The nanobody covers a largely greasy patch on an RNA-binding S4 domain-containing protein from Archaea. Leucine, isoleucine and phenylalanine side chains form the middle of this patch, a tyrosine offers both a ring and a hydroxyl, and several lysines make the rim positively charged. A binder therefore has to fill an oily surface while finding a few polar partners around it.

Target sequence: MDKDYIELNTIIKLLNFATSGGEAKMFIRSGKVIVNGIVETRNGKKLRKGDIIEIQGKKYTPDKFIKK

Starting nanobody: QVQLVESGGGVVQTGDSLMLSCTVSGHTSDIIAVGWFRQTPRKQREFVAAIVLGLDHEIYGNSVKGRFTVSRDNAKNMVYLRMNSLKPEDTAVYFCAVLLNIYAQVKDPKNYNYWGQGTQVTVSS

In silico complex, binder last:
Amino acid sequence: MDKDYIELNTIIKLLNFATSGGEAKMFIRSGKVIVNGIVETRNGKKLRKGDIIEIQGKKYTPDKFIKK
Amino acid sequence: QVQLVESGGGVVQTGDSLMLSCTVSGHTSDIIAVGWFRQTPRKQREFVAAIVLGLDHEIYGNSVKGRFTVSRDNAKNMVYLRMNSLKPEDTAVYFCAVLLNIYAQVKDPKNYNYWGQGTQVTVSS
């Protein structure tokens, strides 16, 4: 891990909600993803330590993928 | 280098439960996911289940959803596959494997960097 952030689309693909960048973009833009309590539609949203992602009622944190 | 050792395979009856273990050792700090795959002699390796370690997220193949559970014990560097309601078609050699590339597809065996030797599971009618 070489960045202080990870992009939301990378998390979506890693969770297997999408199998390609295009599919991840459509998933996010459809309003299925909540970041820090607010619906997030930006495919390239940068996630940082302490952020909370919620999809289908389950919460995730990106912290273990982020440097520092 | 990561080393993986599966255990817990055997011969069981239709309807039985079985738990497989995967001991993960070596350089484990970069592991993104641990996956379970299975193979029969005439087929390609089939994705069974995976756990994405940093997200505590479980992913299942369609043929095993609702019957199998993947889990982990970080203190012991162990990943488990609990197999309930076993059927003859679950008969296979089961492998655990590690994924190191955060951008790779979790269900694709070609993306996995290190593999165990496999453990045989045989489900009798």

Residues are numbered sequentially along each chain. In the starting model, binder Leu55 in CDR2 packs on target Ile11, Leu14, Leu15, Tyr60 and Phe65, while binder Ile102 in CDR3 covers target Met1, Ile6, Leu14 and Phe65. Binder His57 adds hydrogen bonds to target Tyr60 and to the backbone of target Leu15.

Structures and outcomes alike are computed, not measured: each effect comes from comparing how a structure prediction model scores the interfaces. Every variant is built on the current lead, which is replaced only when a variant surpasses it.

## Variant 1: D56Y/I59P

The paired CDR2 mutations D56Y/I59P are strongly disfavored by the calculation, and the starting design remains the current lead. In that lead, Asp56 has no steady target contact, while Ile59 packs on target Asn16. The variant's placement on the target is unreliable, so its new contacts cannot be read. Proline restricts the backbone, which may disturb the loop, but the pair does not show which mutation does the damage.

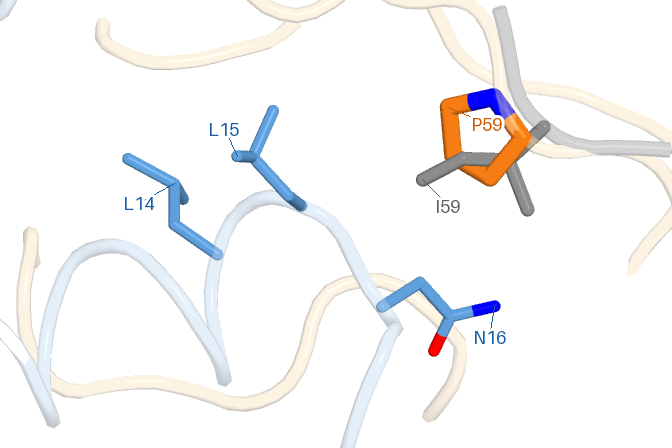
Close-up of I59P, with the old side chain in gray, the new one in orange and target residues Leu14, Leu15 and Asn16 in blue. Throughout, dashed lines are the polar contacts of just the one model drawn; the text counts only contacts that most of the models share.

## Variant 2: H57K/Q105T

The mutations H57K in CDR2 and Q105T in CDR3 are together inferior by the score, so the lead does not change. His57 packs on target Leu15 and Tyr60 and hydrogen-bonds to both; Lys57 keeps only the packing on Leu15. Gln105 bonds to the backbone of target Thr19, whereas Thr105 makes only faint contact there. Binder Ile32 also loses target Leu14, and binder Leu55 loses target Ile11. The lost polar contacts probably contribute, though the two mutations cannot be separated.

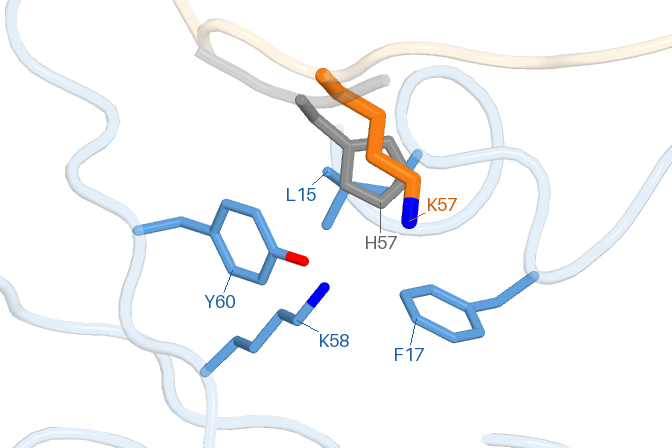
Close-up of H57K, with target residues Leu15, Phe17, Lys58 and Tyr60.

## Variant 3: H57M/V106H

The mutations H57M in CDR2 and V106H in CDR3 are predicted to be very harmful together, and the lead stays in place. His57 brings its packing and hydrogen bonds to target Leu15 and Tyr60; Val106 makes only marginal contact with target Leu14. The model cannot place this variant with confidence, so neither new side chain has a trustworthy contact. Methionine cannot replace histidine's side-chain hydrogen bonds, a likely part of the cost, but the effect of His106 remains unknown.

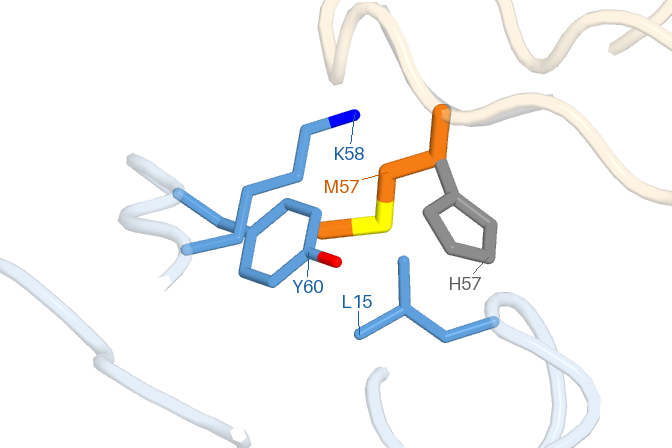
Close-up of H57M, with the variant laid onto the earlier design's pose and target residues Leu15, Lys58 and Tyr60.

## Variant 4: H57M/K107T

With H57M in CDR2 joined by K107T in CDR3, the variant comes out far behind in the prediction and is not carried forward. Lys107 only brushes target Asn16, so the lead has little visible contact to lose there. His57 has much more at stake with target Leu15 and Tyr60. Again the binding pose is uncertain. Methionine at 57 has now accompanied two large losses, which makes it suspect without isolating its effect.

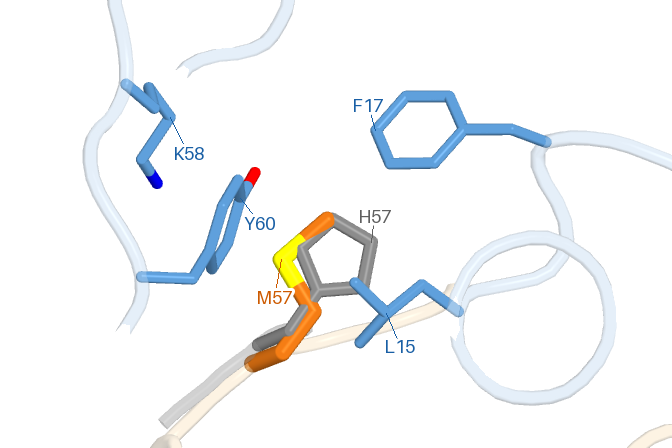
Close-up of H57M, with target residues Leu15, Phe17, Lys58 and Tyr60.

## Variant 5: D56V

The single CDR2 mutation D56V is predicted to bind more weakly, by a plain margin, and the lead is unchanged. Neither Asp56 nor Val56 has a steady contact with the target. The mutation swaps a charged side chain for a greasy one, but the contacts do not explain why that matters here.

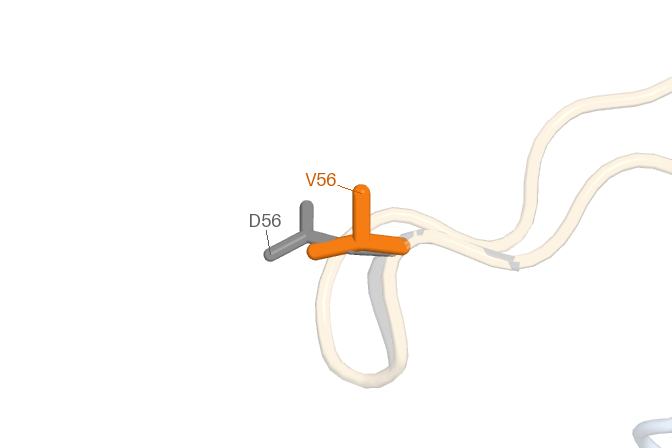
Close-up of D56V, with no target residue close enough to be drawn.

## Variant 6: D56V/I102T

The mutations D56V in CDR2 and I102T in CDR3 are strongly disfavored by the calculation as a pair, leaving the lead as it was. Asp56 touches nothing steadily, but Ile102 packs on target Met1, Ile6, Leu14 and Phe65. The variant has no dependable pose. Because D56V alone costs less, Thr102 probably adds to the harm: it is smaller and more polar than isoleucine, a poor match for this oily surface.

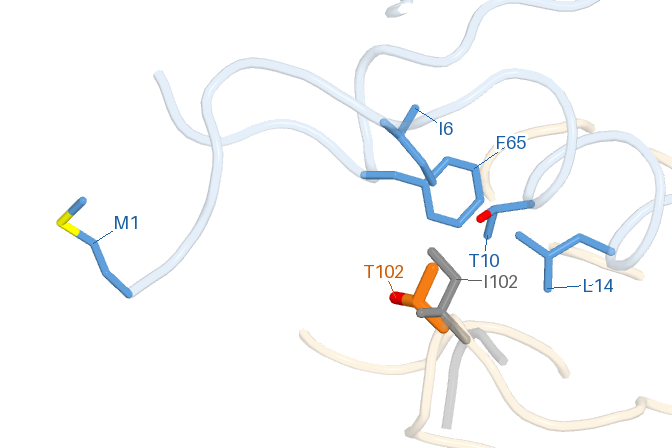
Close-up of I102T, with target residues Met1, Ile6, Thr10, Leu14 and Phe65.

## Variant 7: I102L/Y103V

The neighboring CDR3 mutations I102L/Y103V are far inferior by the score, and the lead holds. Leu102 still covers target Ile6, Leu14 and Phe65 but loses Met1. Tyr103 packs on target Thr10, while Val103 has only slight contact with target Leu14. Binder Val52 and Leu55 also lose their packing on Leu14. The smaller valine may leave part of the surface uncovered, but this pair cannot assign the loss to either position.

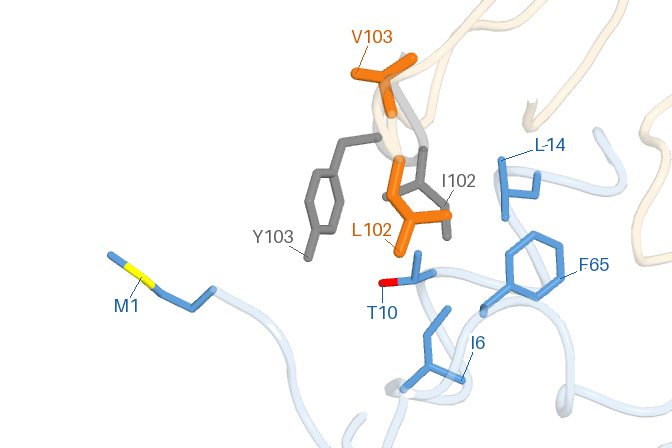
Close-up of I102L and Y103V, with target residues Met1, Ile6, Thr10, Leu14 and Phe65.

## Variant 8: H57A/I59W

The paired CDR2 mutations H57A/I59W come out clearly ahead in the prediction, and this variant becomes the current lead. Ala57 keeps the packing on target Leu15 but gives up histidine's hydrogen bonds and its contact with target Tyr60. Trp59 packs on target Leu14 and Asn16, where Ile59 had only Asn16, and its side chain bonds to the backbone of Leu14.

Elsewhere, the backbones of binder Ser29 and Ile31 gain hydrogen bonds to target Lys64, and binder Val52 gains packing on target Phe65. Binder Ile32 loses Leu14, Leu55 loses Ile11, and Gln105 loses its bond to the backbone of Thr19. Tryptophan's large ring and polar group plausibly help offset these losses, though Ala57 arrives with it and may share the credit.

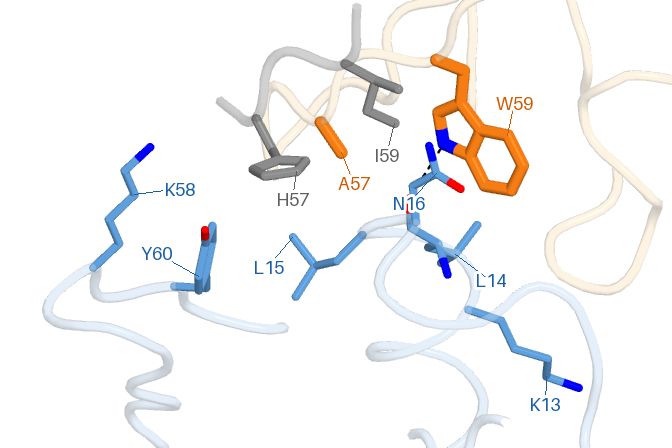
Close-up of I59W and H57A, with target residues Lys13, Leu14, Leu15, Asn16, Lys58 and Tyr60.

## Variant 9: D30N/W59Y

The mutations D30N in CDR1 and W59Y in CDR2 are together predicted to be harmless, with a score about equal to the lead's, which is retained. Neither Asp30 nor Asn30 holds a steady target contact. Tyr59 loses the packing on target Leu14 but keeps Asn16, and its side chain bonds to the backbones of target Lys13 and Leu14. Binder Ile102 also gains packing on target Thr10. Tyrosine, like tryptophan, is both aromatic and polar, which may explain the near tie.

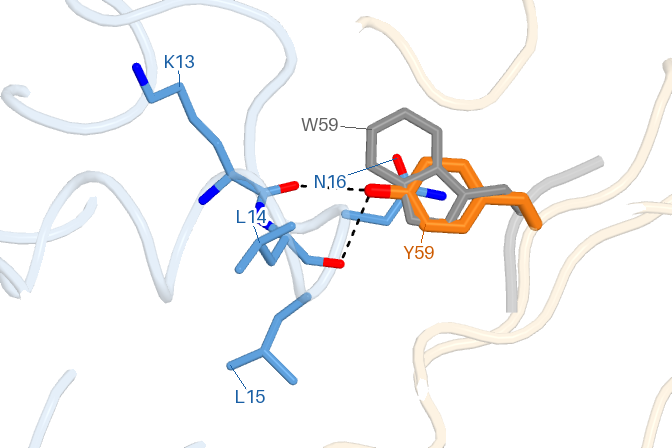
Close-up of W59Y, with target residues Lys13, Leu14, Leu15 and Asn16.

## Variant 10: S29R

The CDR1 mutation S29R is neutral by the calculation, so the lead does not move. At this position the binder's backbone, not its side chain, hydrogen-bonds to target Lys64. That bond survives when serine becomes arginine, which probably explains the small effect.

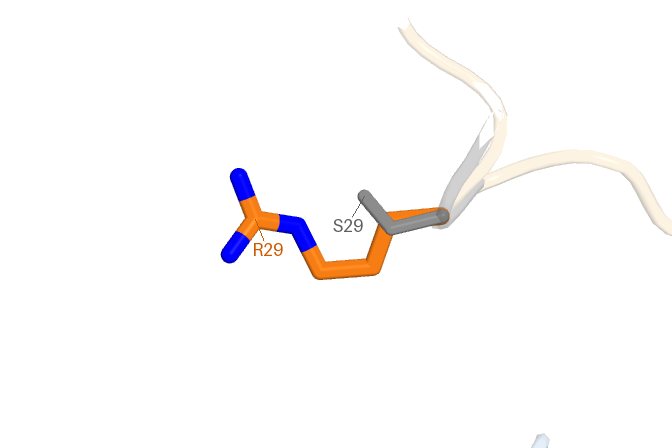
Close-up of S29R, with no target residue close enough to be drawn.

## Variant 11: W59F/I102Y

The mutations W59F in CDR2 and I102Y in CDR3 are predicted to be harmful in combination, and the lead remains. Phe59 retains packing on target Leu14 and Asn16 but loses tryptophan's bond to the Leu14 backbone. Tyr102 packs only on target Ile6, whereas Ile102 also reaches Leu14 and Phe65.

There are gains: a backbone bond from binder Glu58 to target Asn16, and a bond from binder Tyr103 to target Glu7. Binder Leu53, however, loses its packing on target Lys64. Phenylalanine has no polar side-chain group to replace the lost bond, a plausible weakness, but the pair leaves the blame unsettled.

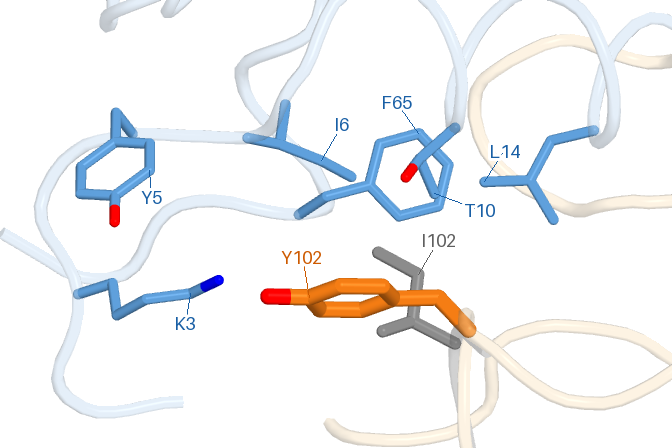
Close-up of I102Y, with target residues Lys3, Tyr5, Ile6, Thr10, Leu14 and Phe65.

## Variant 12: D30S/G54A

The mutations D30S in CDR1 and G54A in CDR2 place this variant plainly behind in the prediction, and it is set aside. Residue 30 has no steady contact before or after. Gly54 lies near target Thr61 and Lys64 with little real contact; Ala54 packs on Lys64 and Phe65. Binder Glu58 gains a backbone bond to target Asn16, but the backbone bonds from binder Ser29 and Ile31 to Lys64 disappear, as does Leu53's packing there. Losing those bonds may outweigh the added packing, but which mutation causes the loss is unclear.

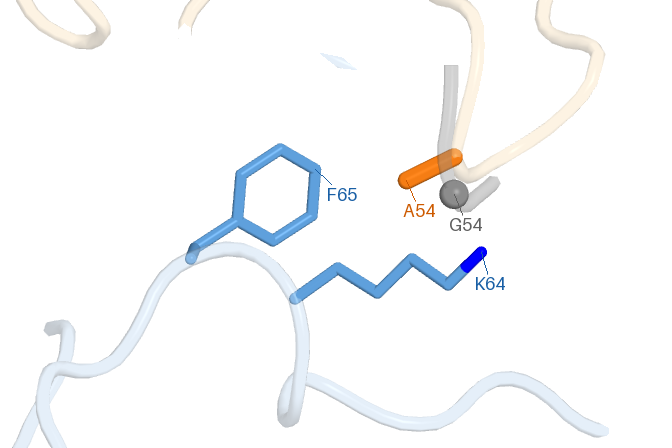
Close-up of G54A, with target residues Lys64 and Phe65.

## Variant 13: L53Y

The CDR2 mutation L53Y makes almost no difference by the score, and the lead is kept. Leucine and tyrosine both pack on target Lys64 here, while binder Val52 loses its contact with target Phe65. The preserved packing at position 53 is the likeliest reason for the small change.

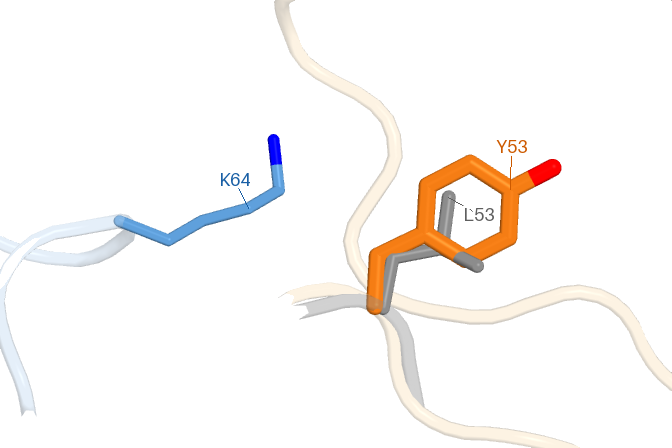
Close-up of L53Y, with target residue Lys64.

## Variant 14: L55G

The CDR2 mutation L55G is predicted to bind far more weakly, so the lead stands. Leu55 packs on target Leu14, Leu15, Tyr60 and Phe65, near the center of the greasy patch. Glycine has no side chain to fill that space, and the model finds no dependable pose. Loss of this hydrophobic contact is the likely cause.

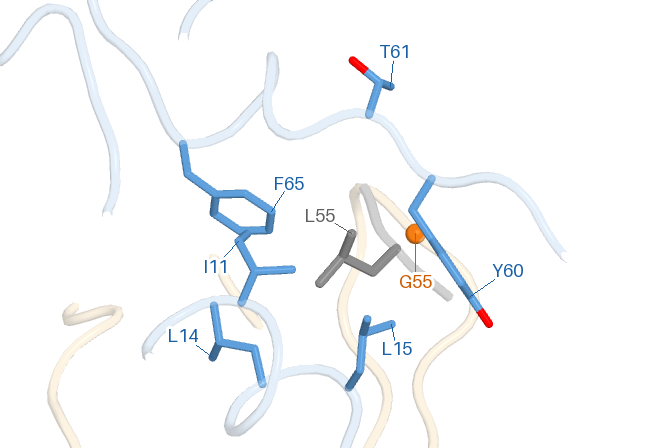
Close-up of L55G, with the variant laid onto the earlier design's pose and target residues Ile11, Leu14, Leu15, Tyr60, Thr61 and Phe65.

## Variant 15: I102Y

The CDR3 mutation I102Y, now tested alone, is favored by the calculation by a plain margin and becomes the current lead. Tyr102 packs on target Met1, Ile6, Leu14 and Phe65, adding Met1 to the surface Ile102 covered. Binder Tyr103 gains a hydrogen bond to target Glu7, while Leu53 loses its packing on target Lys64. The larger aromatic side chain probably covers the oily patch better. Since W59F/I102Y fell behind, the comparison also implies that Phe59 is costly beside Tyr102.

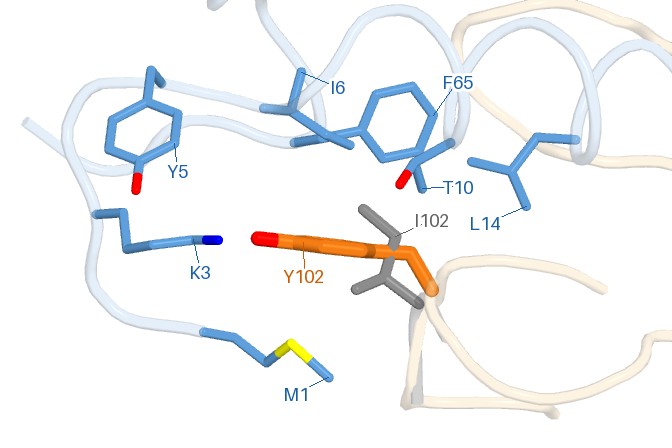
Close-up of I102Y, with target residues Met1, Lys3, Tyr5, Ile6, Thr10, Leu14 and Phe65.

## Variant 16: Y103V

The CDR3 mutation Y103V is predicted to be severely harmful, and the lead is unchanged. Tyr103 hydrogen-bonds to target Lys3 and Glu7 and packs on target Thr10; Val103 keeps no steady contact. Neighboring Tyr102 gains packing on Thr10, which evidently does not compensate. Valine is smaller and cannot form side-chain hydrogen bonds, a reasonable explanation for the loss.

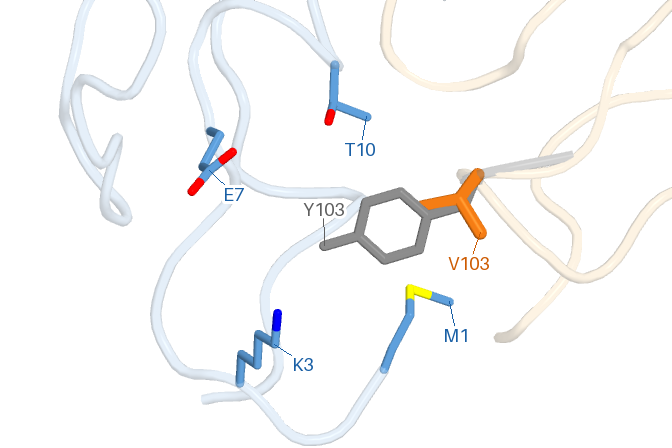
Close-up of Y103V, with target residues Met1, Lys3, Glu7 and Thr10.

## Variant 17: A57M

The CDR2 mutation A57M falls far behind in the prediction, and the lead is not replaced. Ala57 packs compactly on target Leu15. With Met57 the model no longer gives a reliable pose, so no new contact can be trusted. The longer side chain may be hard to accommodate, and this single mutation shows that methionine is harmful here without a partner.

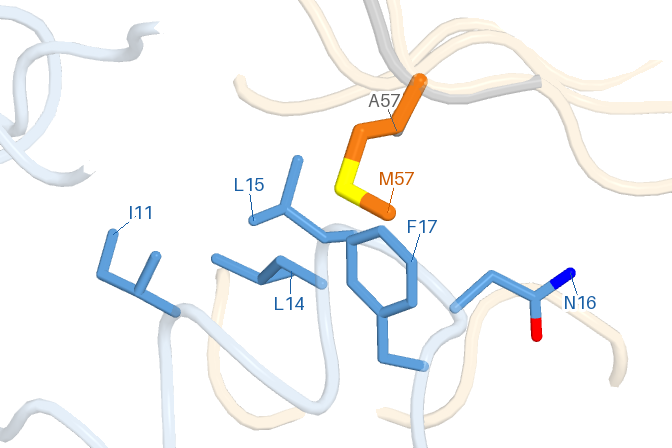
Close-up of A57M, with the variant laid onto the earlier design's pose and target residues Ile11, Leu14, Leu15, Asn16 and Phe17.

## The overall best

The I102Y variant remains the best design. It carries H57A, I59W and I102Y, and is predicted to bind more tightly than the start.

Final nanobody: QVQLVESGGGVVQTGDSLMLSCTVSGHTSDIIAVGWFRQTPRKQREFVAAIVLGLDAEWYGNSVKGRFTVSRDNAKNMVYLRMNSLKPEDTAVYFCAVLLNYYAQVKDPKNYNYWGQGTQVTVSS

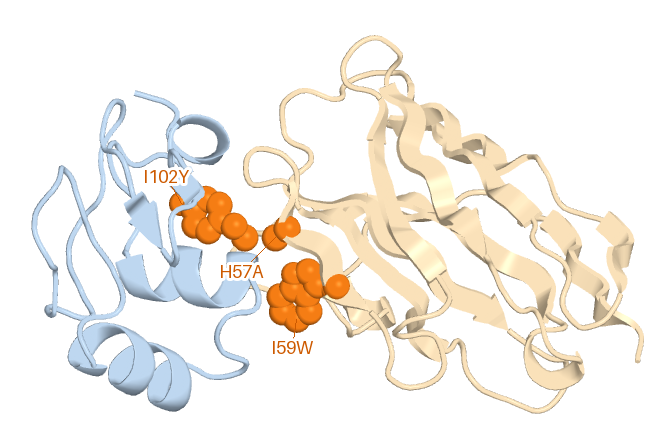
The whole final complex, with the target in pale blue, the binder in pale orange and the side chains that differ from the start as orange spheres.

## What this target wants from a binder

The predictions favor a broad hydrophobic core with polar contacts around it. Position 55 needs a greasy side chain such as leucine to cover target Leu14, Leu15, Tyr60 and Phe65; glycine leaves it empty. Position 102 favors tyrosine over isoleucine. Threonine looks unsuitable there, though it was tried only alongside D56V, and leucine remains unresolved because it came with Y103V. Position 103 should keep tyrosine, which combines packing on target Thr10 with bonds to Lys3 and Glu7.

Position 59 favors an aromatic side chain that can also hydrogen-bond to the target backbone. Tryptophan serves well, tyrosine appears comparable when paired with D30N, and phenylalanine looks weaker. Position 57 suits compact alanine beside Trp59, although alanine's own share of that gain is unknown. Methionine is best avoided there, and lysine showed no benefit when paired with Q105T.

Asp56 is worth keeping even though its contacts do not explain why. Positions 29 and 53 tolerate the changes tried. In the final model, binder Asp30 forms a salt bridge with target Lys67, a sensible match for the positive rim, but its importance is unproven: D30N was neutral alongside W59Y, and D30S was tested only with G54A.